Stepwise changes to a minibinder against a Streptomyces endonuclease

The target was the DNA/RNA non-specific endonuclease from Streptomyces.

Target sequence: MPGYRDLPSGNRARGHLIGFAMGGSNKDTRNFVPMYQTANDRMFKKAEKVVVDSIKSGGCQFVQVSPVYGDPDSAIPTKLRFFSFGTEEVRCEFDNNLKATYKCW

Starting binder sequence: SYEKEIKKSFAEIKKSLKKSKMPKEKRDMLIARLDAMSKSKDPEKREFAEEINKNADELKKLIKKQ

Backbone model:
């Protein structure tokens, strides 16, 4: 994974890009980007869990996770945009750094 | 106007949902939520509608894969 080894030792994660999830009948399609572990954990707690719980309850969710590359020479995205529409509506942005600052609307 | 663009995008997404192989109950629910959102005056719903518009092409691709 390009950029993974450039993350601080002890704070590295493979963040999921999910371009699926109309519920039940589709396989997960996953691509991965390098993420700070703190940012990855924040994205799960604030956004992914909402989608996962919705699907487990029989819901239907479109999910788009989009990396934002603030440094064109880096394979590490500076933000992750999380958008989900369906049974639940989620729109968040997560800063991909140790502070893992974020915003949801 | 942005409102006209949103209406066009929502119509295209709804058309894709109607042609999809996803279960009728789920596609009908999504269509109803799009309709309610397009009619809502709630600023939060207006901003969410703008986000759907920006992602309309990707949403249509995923619907087609259903």
């Amino acid at each position: 994974m390009p950029g993974y080894r450039d993350l601080p030792s002890g704070n590295r994660a493979r963040g999921h890009l999910i371009g699926f999830a109309m519920g039940g009948s589709n396989k997960d399609t996953r691509n991965f980007v390098p993420m700070y572990q703190t940012a990855n954990d924040r994205m799960f707690k604030k956004a992914e869990k909402v989608v996962v719980d919705s699907i487990k309850s029989g819901g239907c969710q479109f999910v788009q996770v989009s990396p934002v590359y603030g440094d064109p020479d880096s394979a590490i995205p500076t933000k992750l945009r999380f958008f989900s529409f369906g049974t639940e509506e989620v729109r968040c942005e997560f800063d991909n750094n140790l502070k893992a600052t974020y915003k949801c609307w | 106007s942005y409102e006209k663009e949103i209406k066009k995008s929502f119509a295209e997404i709804k058309k894709s949902l109607k042609k999809s192989k996803m279960p009728k109950e789920k596609r009908d629910m999504l269509i109803a939520r799009l309709d309610a959102m397009s009619k809502s005056k709630d600023p939060e719903k207006r901003e969410f509608a703008e986000e759907i518009n920006k992602n309309a092409d990707e949403l249509k691709k995923l619907i087609k894969k259903q």

Structures and effects on binding alike came from computation, not from experiment.

1. E58Q replaced Glu58 in binder helix 3, which had no lasting contact with the target. Predicted outcome: essentially no change in affinity. Gln58 rested against target Gln64, apparently to little benefit, and the starting design remained the reference.

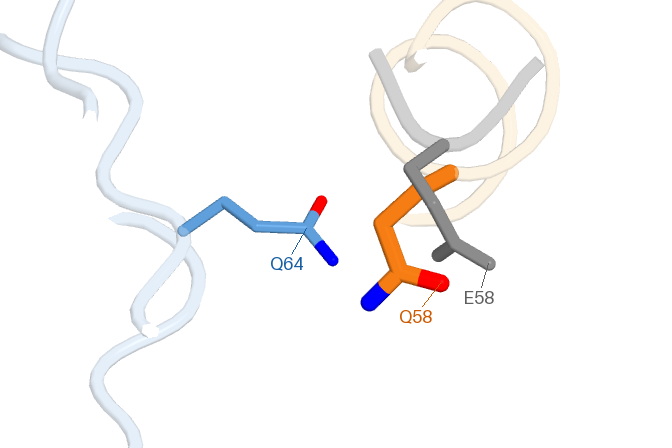
E58Q beside target Gln64, with the old side chain in gray, the new one in orange and the target in blue. The close-ups each come from a single predicted structure, whose polar contacts are dashed; some don't hold up in repeat predictions, and the text doesn't count them.

2. L34P+N55Y+E58N+L62D altered helices 2 and 3. Binder Leu34 had touched target Phe85, Asn55 had grazed target Gln64, Glu58 had been free, and Leu62 had met target Gly19, Phe20 and Phe62. The set was likely a setback. The variant could not be placed reliably, perhaps because proline disturbed helix 2 or aspartate put charge on a nonpolar patch.

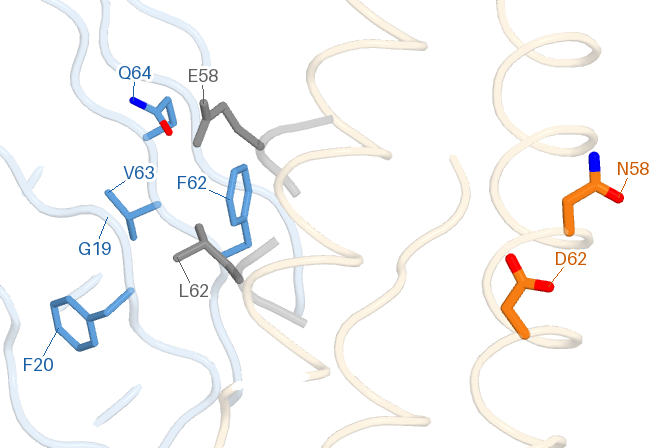
L62D and E58N, overlaid on the earlier pose, near target Phe20, Phe62 and Gln64.

3. E44R+K45A+F48M+E51D altered helix 3, where Glu44 had touched target Trp105, Lys45 had paired with target Glu89, Glu51 had met target Phe83, and Phe48 had covered target Phe83, Phe85 and Glu89 through Arg91. Predicted affinity turned out about the same. Ala45 lost the salt bridge and Met48 reached only target Phe83 and Glu89, but Asp51 gained a salt bridge to target Arg91. These effects may have cancelled.

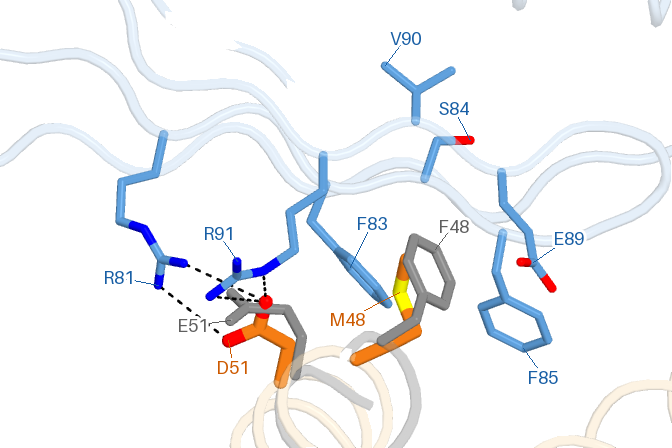
F48M and E51D with target Phe83, Phe85, Glu89 and Arg91.

4. I52L exchanged a helix 3 isoleucine lying against target Phe83 and Phe85. The predicted outcome was a large gain of affinity, and the variant became the reference. Leu52 touched the same rings, while binder Glu51 gained a salt bridge to target Arg81 and binder Lys26 lost its hydrogen bond to the target Gly58 backbone. These contacts did not readily explain so large a gain. Leucine, which branches farther from the backbone, may have suited both the helix and the rings better.

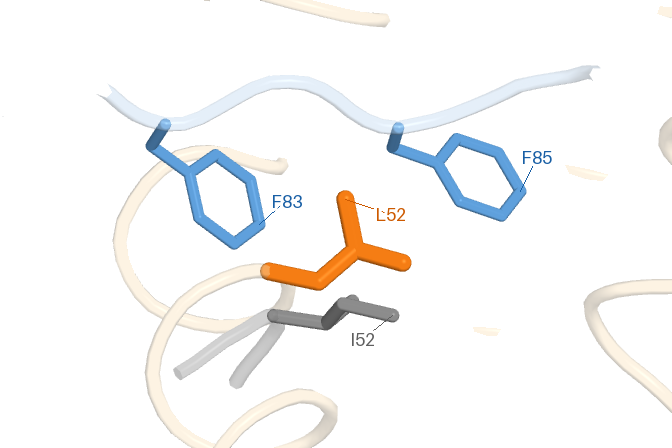
I52L with target Phe83 and Phe85.

5. E58N revisited binder Glu58, still without a stable partner. The change was likely a wash and was not kept. Asn58 touched target Phe62 and hydrogen-bonded to target Gln64, but such a bond may only repay the cost of displacing water.

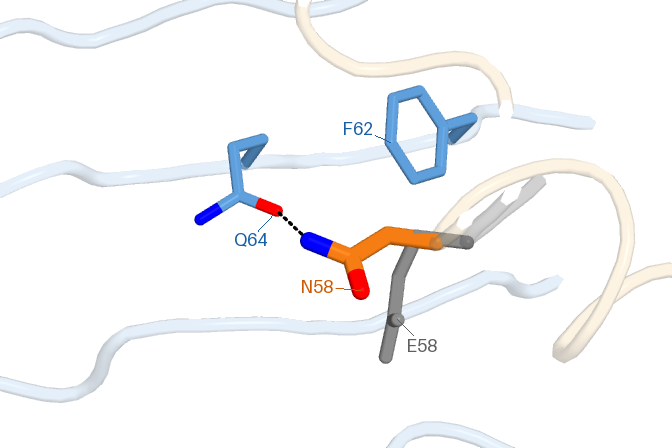
E58N with target Phe62 and Gln64.

6. M22I+M29D+L30M+L59I changed four nonpolar residues. Met22 in a binder loop had touched the target's own Met22; in helix 2, Met29 had covered target Gly86 and Thr87, and Leu30 target Phe85 and Gly86; Leu59 in helix 3 had spanned target Phe62 and Phe85. Computed affinity turned out much lower. Asp29 only brushed target Thr87, Met30 met target Cys60 and Phe85, and Ile59 lost target Phe85. Thinner nonpolar cover was a plausible cause, although no change was isolated.

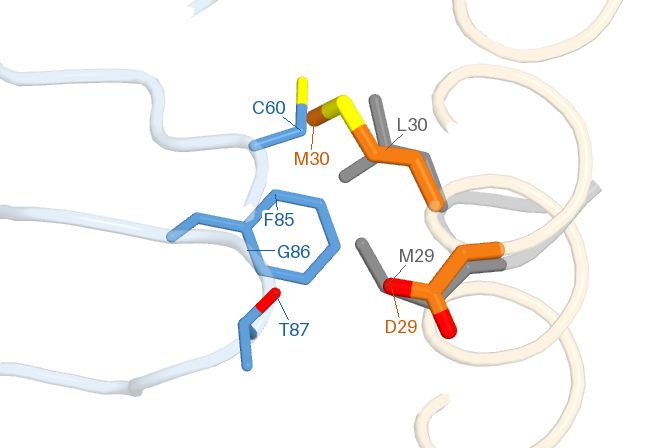
L30M and M29D with target Cys60, Phe85, Gly86 and Thr87.

7. L52W enlarged the binder residue seated on target Phe83 and Phe85. Predicted outcome: a large loss of affinity. Trp52 additionally reached target Phe62, Val63 and Gln64, but the binder shifted. Its Ile6 and Phe10 came into contact, while its Met29 left target Gly86 and Thr87 and its Leu30 left target Phe85. The indole was probably too bulky for the original fit.

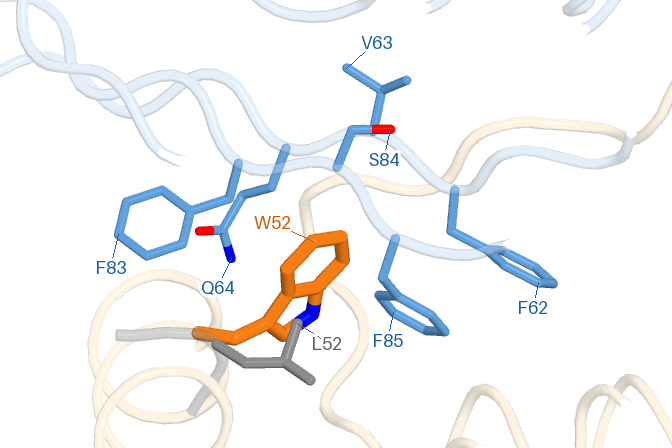
L52W, with the old binder overlaid on the new pose, near target Phe62, Gln64, Phe83 and Phe85.

8. K26S shortened a helix 2 lysine that leaned on target Cys60. It was likely a setback. Ser26 scarcely reached that cysteine, suggesting that the lysine's long hydrocarbon stem had supplied useful packing.

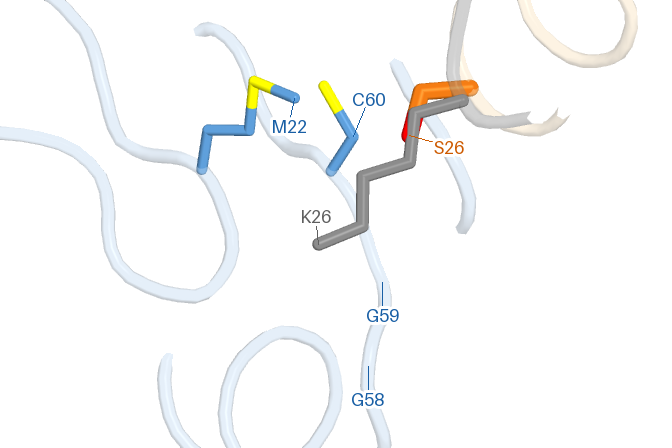
K26S with target Gly58, Gly59 and Cys60.

9. N55Y, now made alone, replaced a helix 3 asparagine that touched target Phe62 in the reference. Modelled affinity turned out higher, and the change was carried forward. Tyr55 lay against target Phe62, Gln64 and Phe83, its ring probably covering aromatic surface that asparagine had left open. In step 2, the accompanying changes may have masked this benefit.

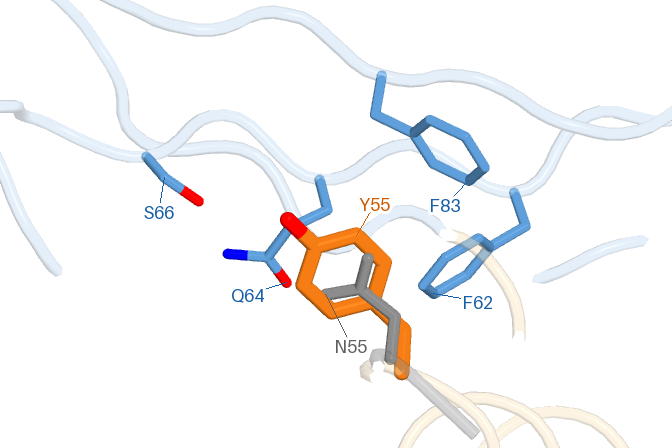
N55Y with target Phe62, Gln64, Ser66 and Phe83.

10. E47D shortened a helix 3 glutamate that formed a salt bridge with target Arg91. The prediction was no appreciable change in affinity, so the reference stood. Asp47 made a backbone hydrogen bond with that arginine instead, which suggested that the bridge was dispensable.

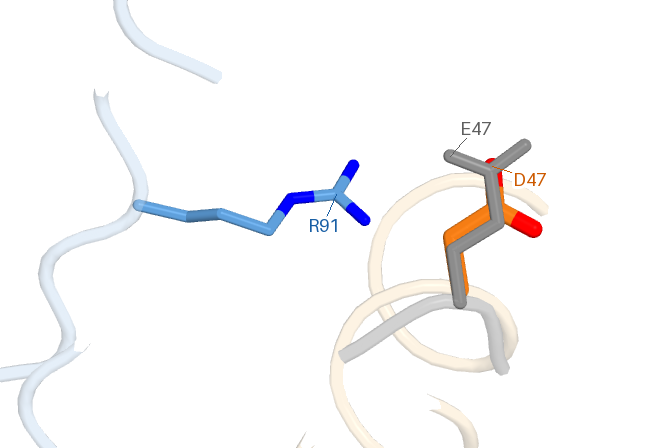
E47D with target Arg91.

11. F48Q replaced the helix 3 ring that contacted target Phe83, Phe85, Glu89 and Arg91. The change was likely a setback. Gln48 made only glancing contacts, although binder Tyr55 gained a hydrogen bond to target Ser66. Since methionine had been tolerated within step 3, the position seemed to need nonpolar bulk more than a ring as such.

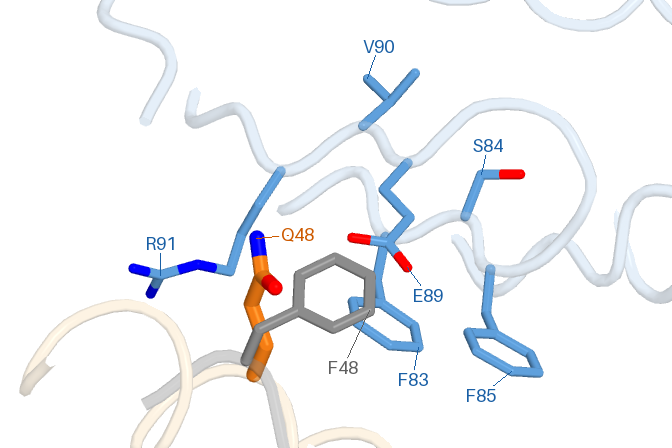
F48Q with target Phe83, Phe85, Glu89 and Arg91.

12. M22E+R33N+F48W+E51L spanned a loop and helices 2 and 3. Binder Met22 had grazed target Met22, and binder Arg33 had touched target Phe85 and hydrogen-bonded to the target backbone at Gly86 and Thr87. Binder Phe48 and Glu51 had both met target Phe83 and Arg91, with Glu51 also paired to target Arg81. Predicted affinity turned out far lower. No dependable complex emerged, so lost polar bonds and crowding by tryptophan were only possible explanations.

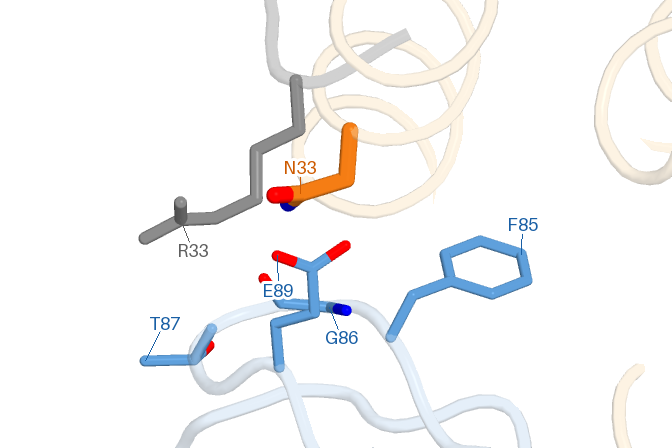
R33N with target Phe85, Gly86, Thr87 and Glu89.

13. S16T+R33K+E47D+K54E changed binder Arg33, bonded to the backbone of target Gly86 and Thr87, and binder Glu47, paired with target Arg91. Ser16 in helix 1 and Lys54 in helix 3 had lacked persistent contacts. The predicted outcome was a gain of affinity, and all four changes entered the reference. Lys33 kept the backbone bonds and contact with target Phe85, Asp47 only skimmed target Arg91, and Thr16 and Glu54 stayed off the interface. The contacts did not explain the gain, and no single change could be credited.

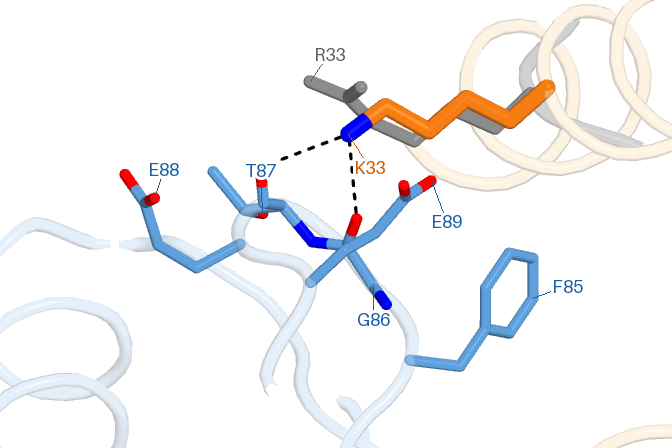
R33K with target Phe85, Gly86, Thr87 and Glu89.

14. K33F replaced the binder lysine that lay on target Phe85 and bonded to the adjoining loop. It was likely a severe setback. The binding arrangement became uncertain, plausibly because a phenyl ring cannot donate hydrogen bonds to the target backbone.

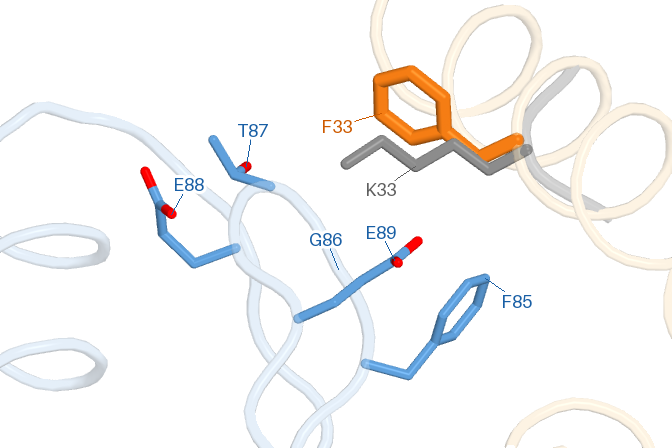
K33F, overlaid on the earlier pose, near target Phe85, Gly86 and Thr87.

15. M22L+D47P+F48P+Q66R changed binder loop residues Met22 and Gln66, both against target Met22, along with binder Asp47, at the fringe of target Arg91, and binder Phe48, on target Phe83, Phe85, Glu89 and Arg91. Computed affinity turned out much lower. The variant had no trustworthy placement. Consecutive prolines probably disrupted helix 3, besides removing the Phe48 ring.

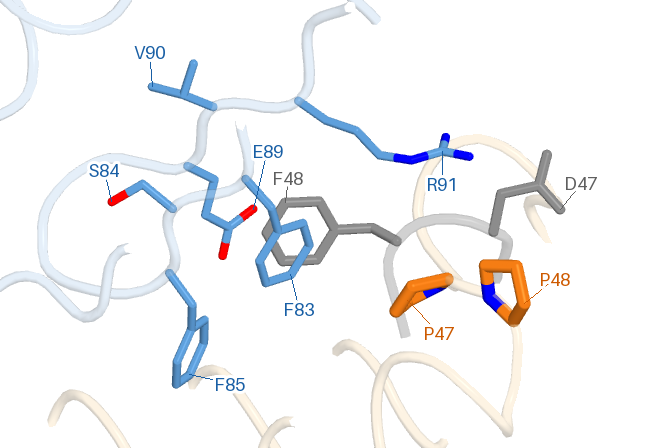
F48P and D47P, overlaid on the earlier pose, near target Phe83, Phe85 and Arg91.

16. K26R+L34Y+D47A+L62M changed binder Lys26, on target Cys60; Leu34, on target Phe85; Asp47, just reaching target Arg91; and Leu62, on target Phe20 and Phe62. Predicted outcome: loss of affinity. Arg26 hydrogen-bonded to the target Gly58 backbone, Met62 added target Gly19 and Ala21, and binder Lys33 paired with target Glu89. However, Tyr34 hardly met target Phe85, and binder Met29 lost target Gly86 and Thr87. Poorer packing along helix 2 may have outweighed the additions.

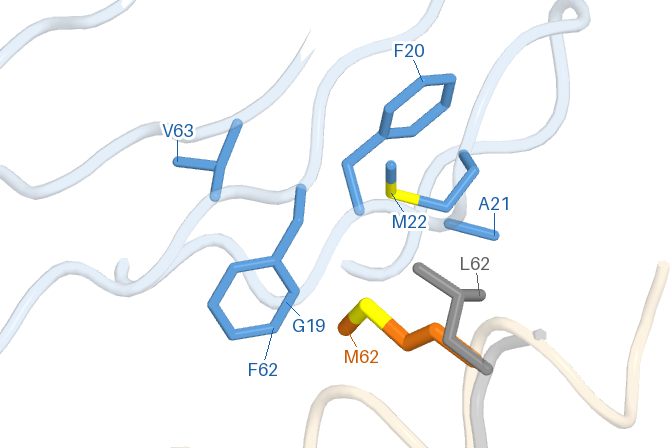
L62M with target Gly19, Phe20, Ala21 and Phe62.

The best design was the reference from step 13, carrying S16T+R33K+E47D+I52L+K54E+N55Y. It was predicted to bind far better than the starting design, with a confidently modelled interface.

Final sequence: SYEKEIKKSFAEIKKTLKKSKMPKEKRDMLIAKLDAMSKSKDPEKRDFAEELNEYADELKKLIKKQ

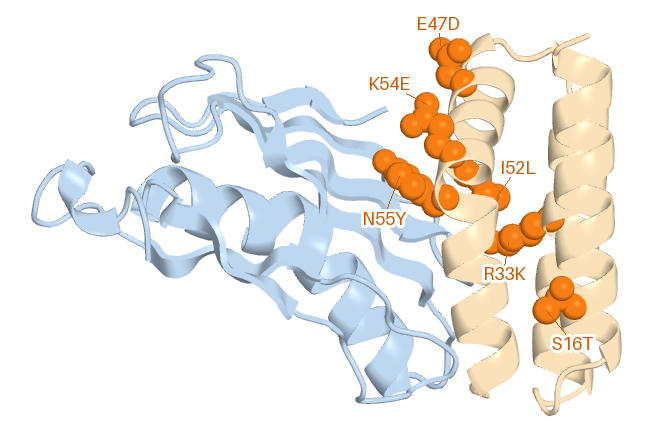
The final complex, with the target in pale blue, the binder in pale orange and side chains that differ from the start as orange spheres.

Overall, the predictions favored well-fitted nonpolar cover over target Phe62, Phe83 and Phe85. On binder helix 3, this meant leucine at 52, tyrosine at 55 and a hydrophobic side chain such as phenylalanine at 48, with Leu59 and Leu62 extending the patch and Glu51 pairing with target Arg81 and Arg91. On helix 2, they favored a long side chain at 26 against target Cys60 and a long hydrogen-bond donor, lysine or arginine, at 33 for the backbone of target Gly86 and Thr87. Support for keeping binder Met29, Leu30 and Leu34 came only from combined changes, while positions 47 and 58 tolerated similar polar residues.

The predictions disfavored tryptophan at binder position 52, glutamine at 48, serine at 26, phenylalanine at 33, and combinations that put proline in a helix or aspartate at a nonpolar contact. They gave no advantage to extra contacts that came at the expense of helix 2 packing on the target loop.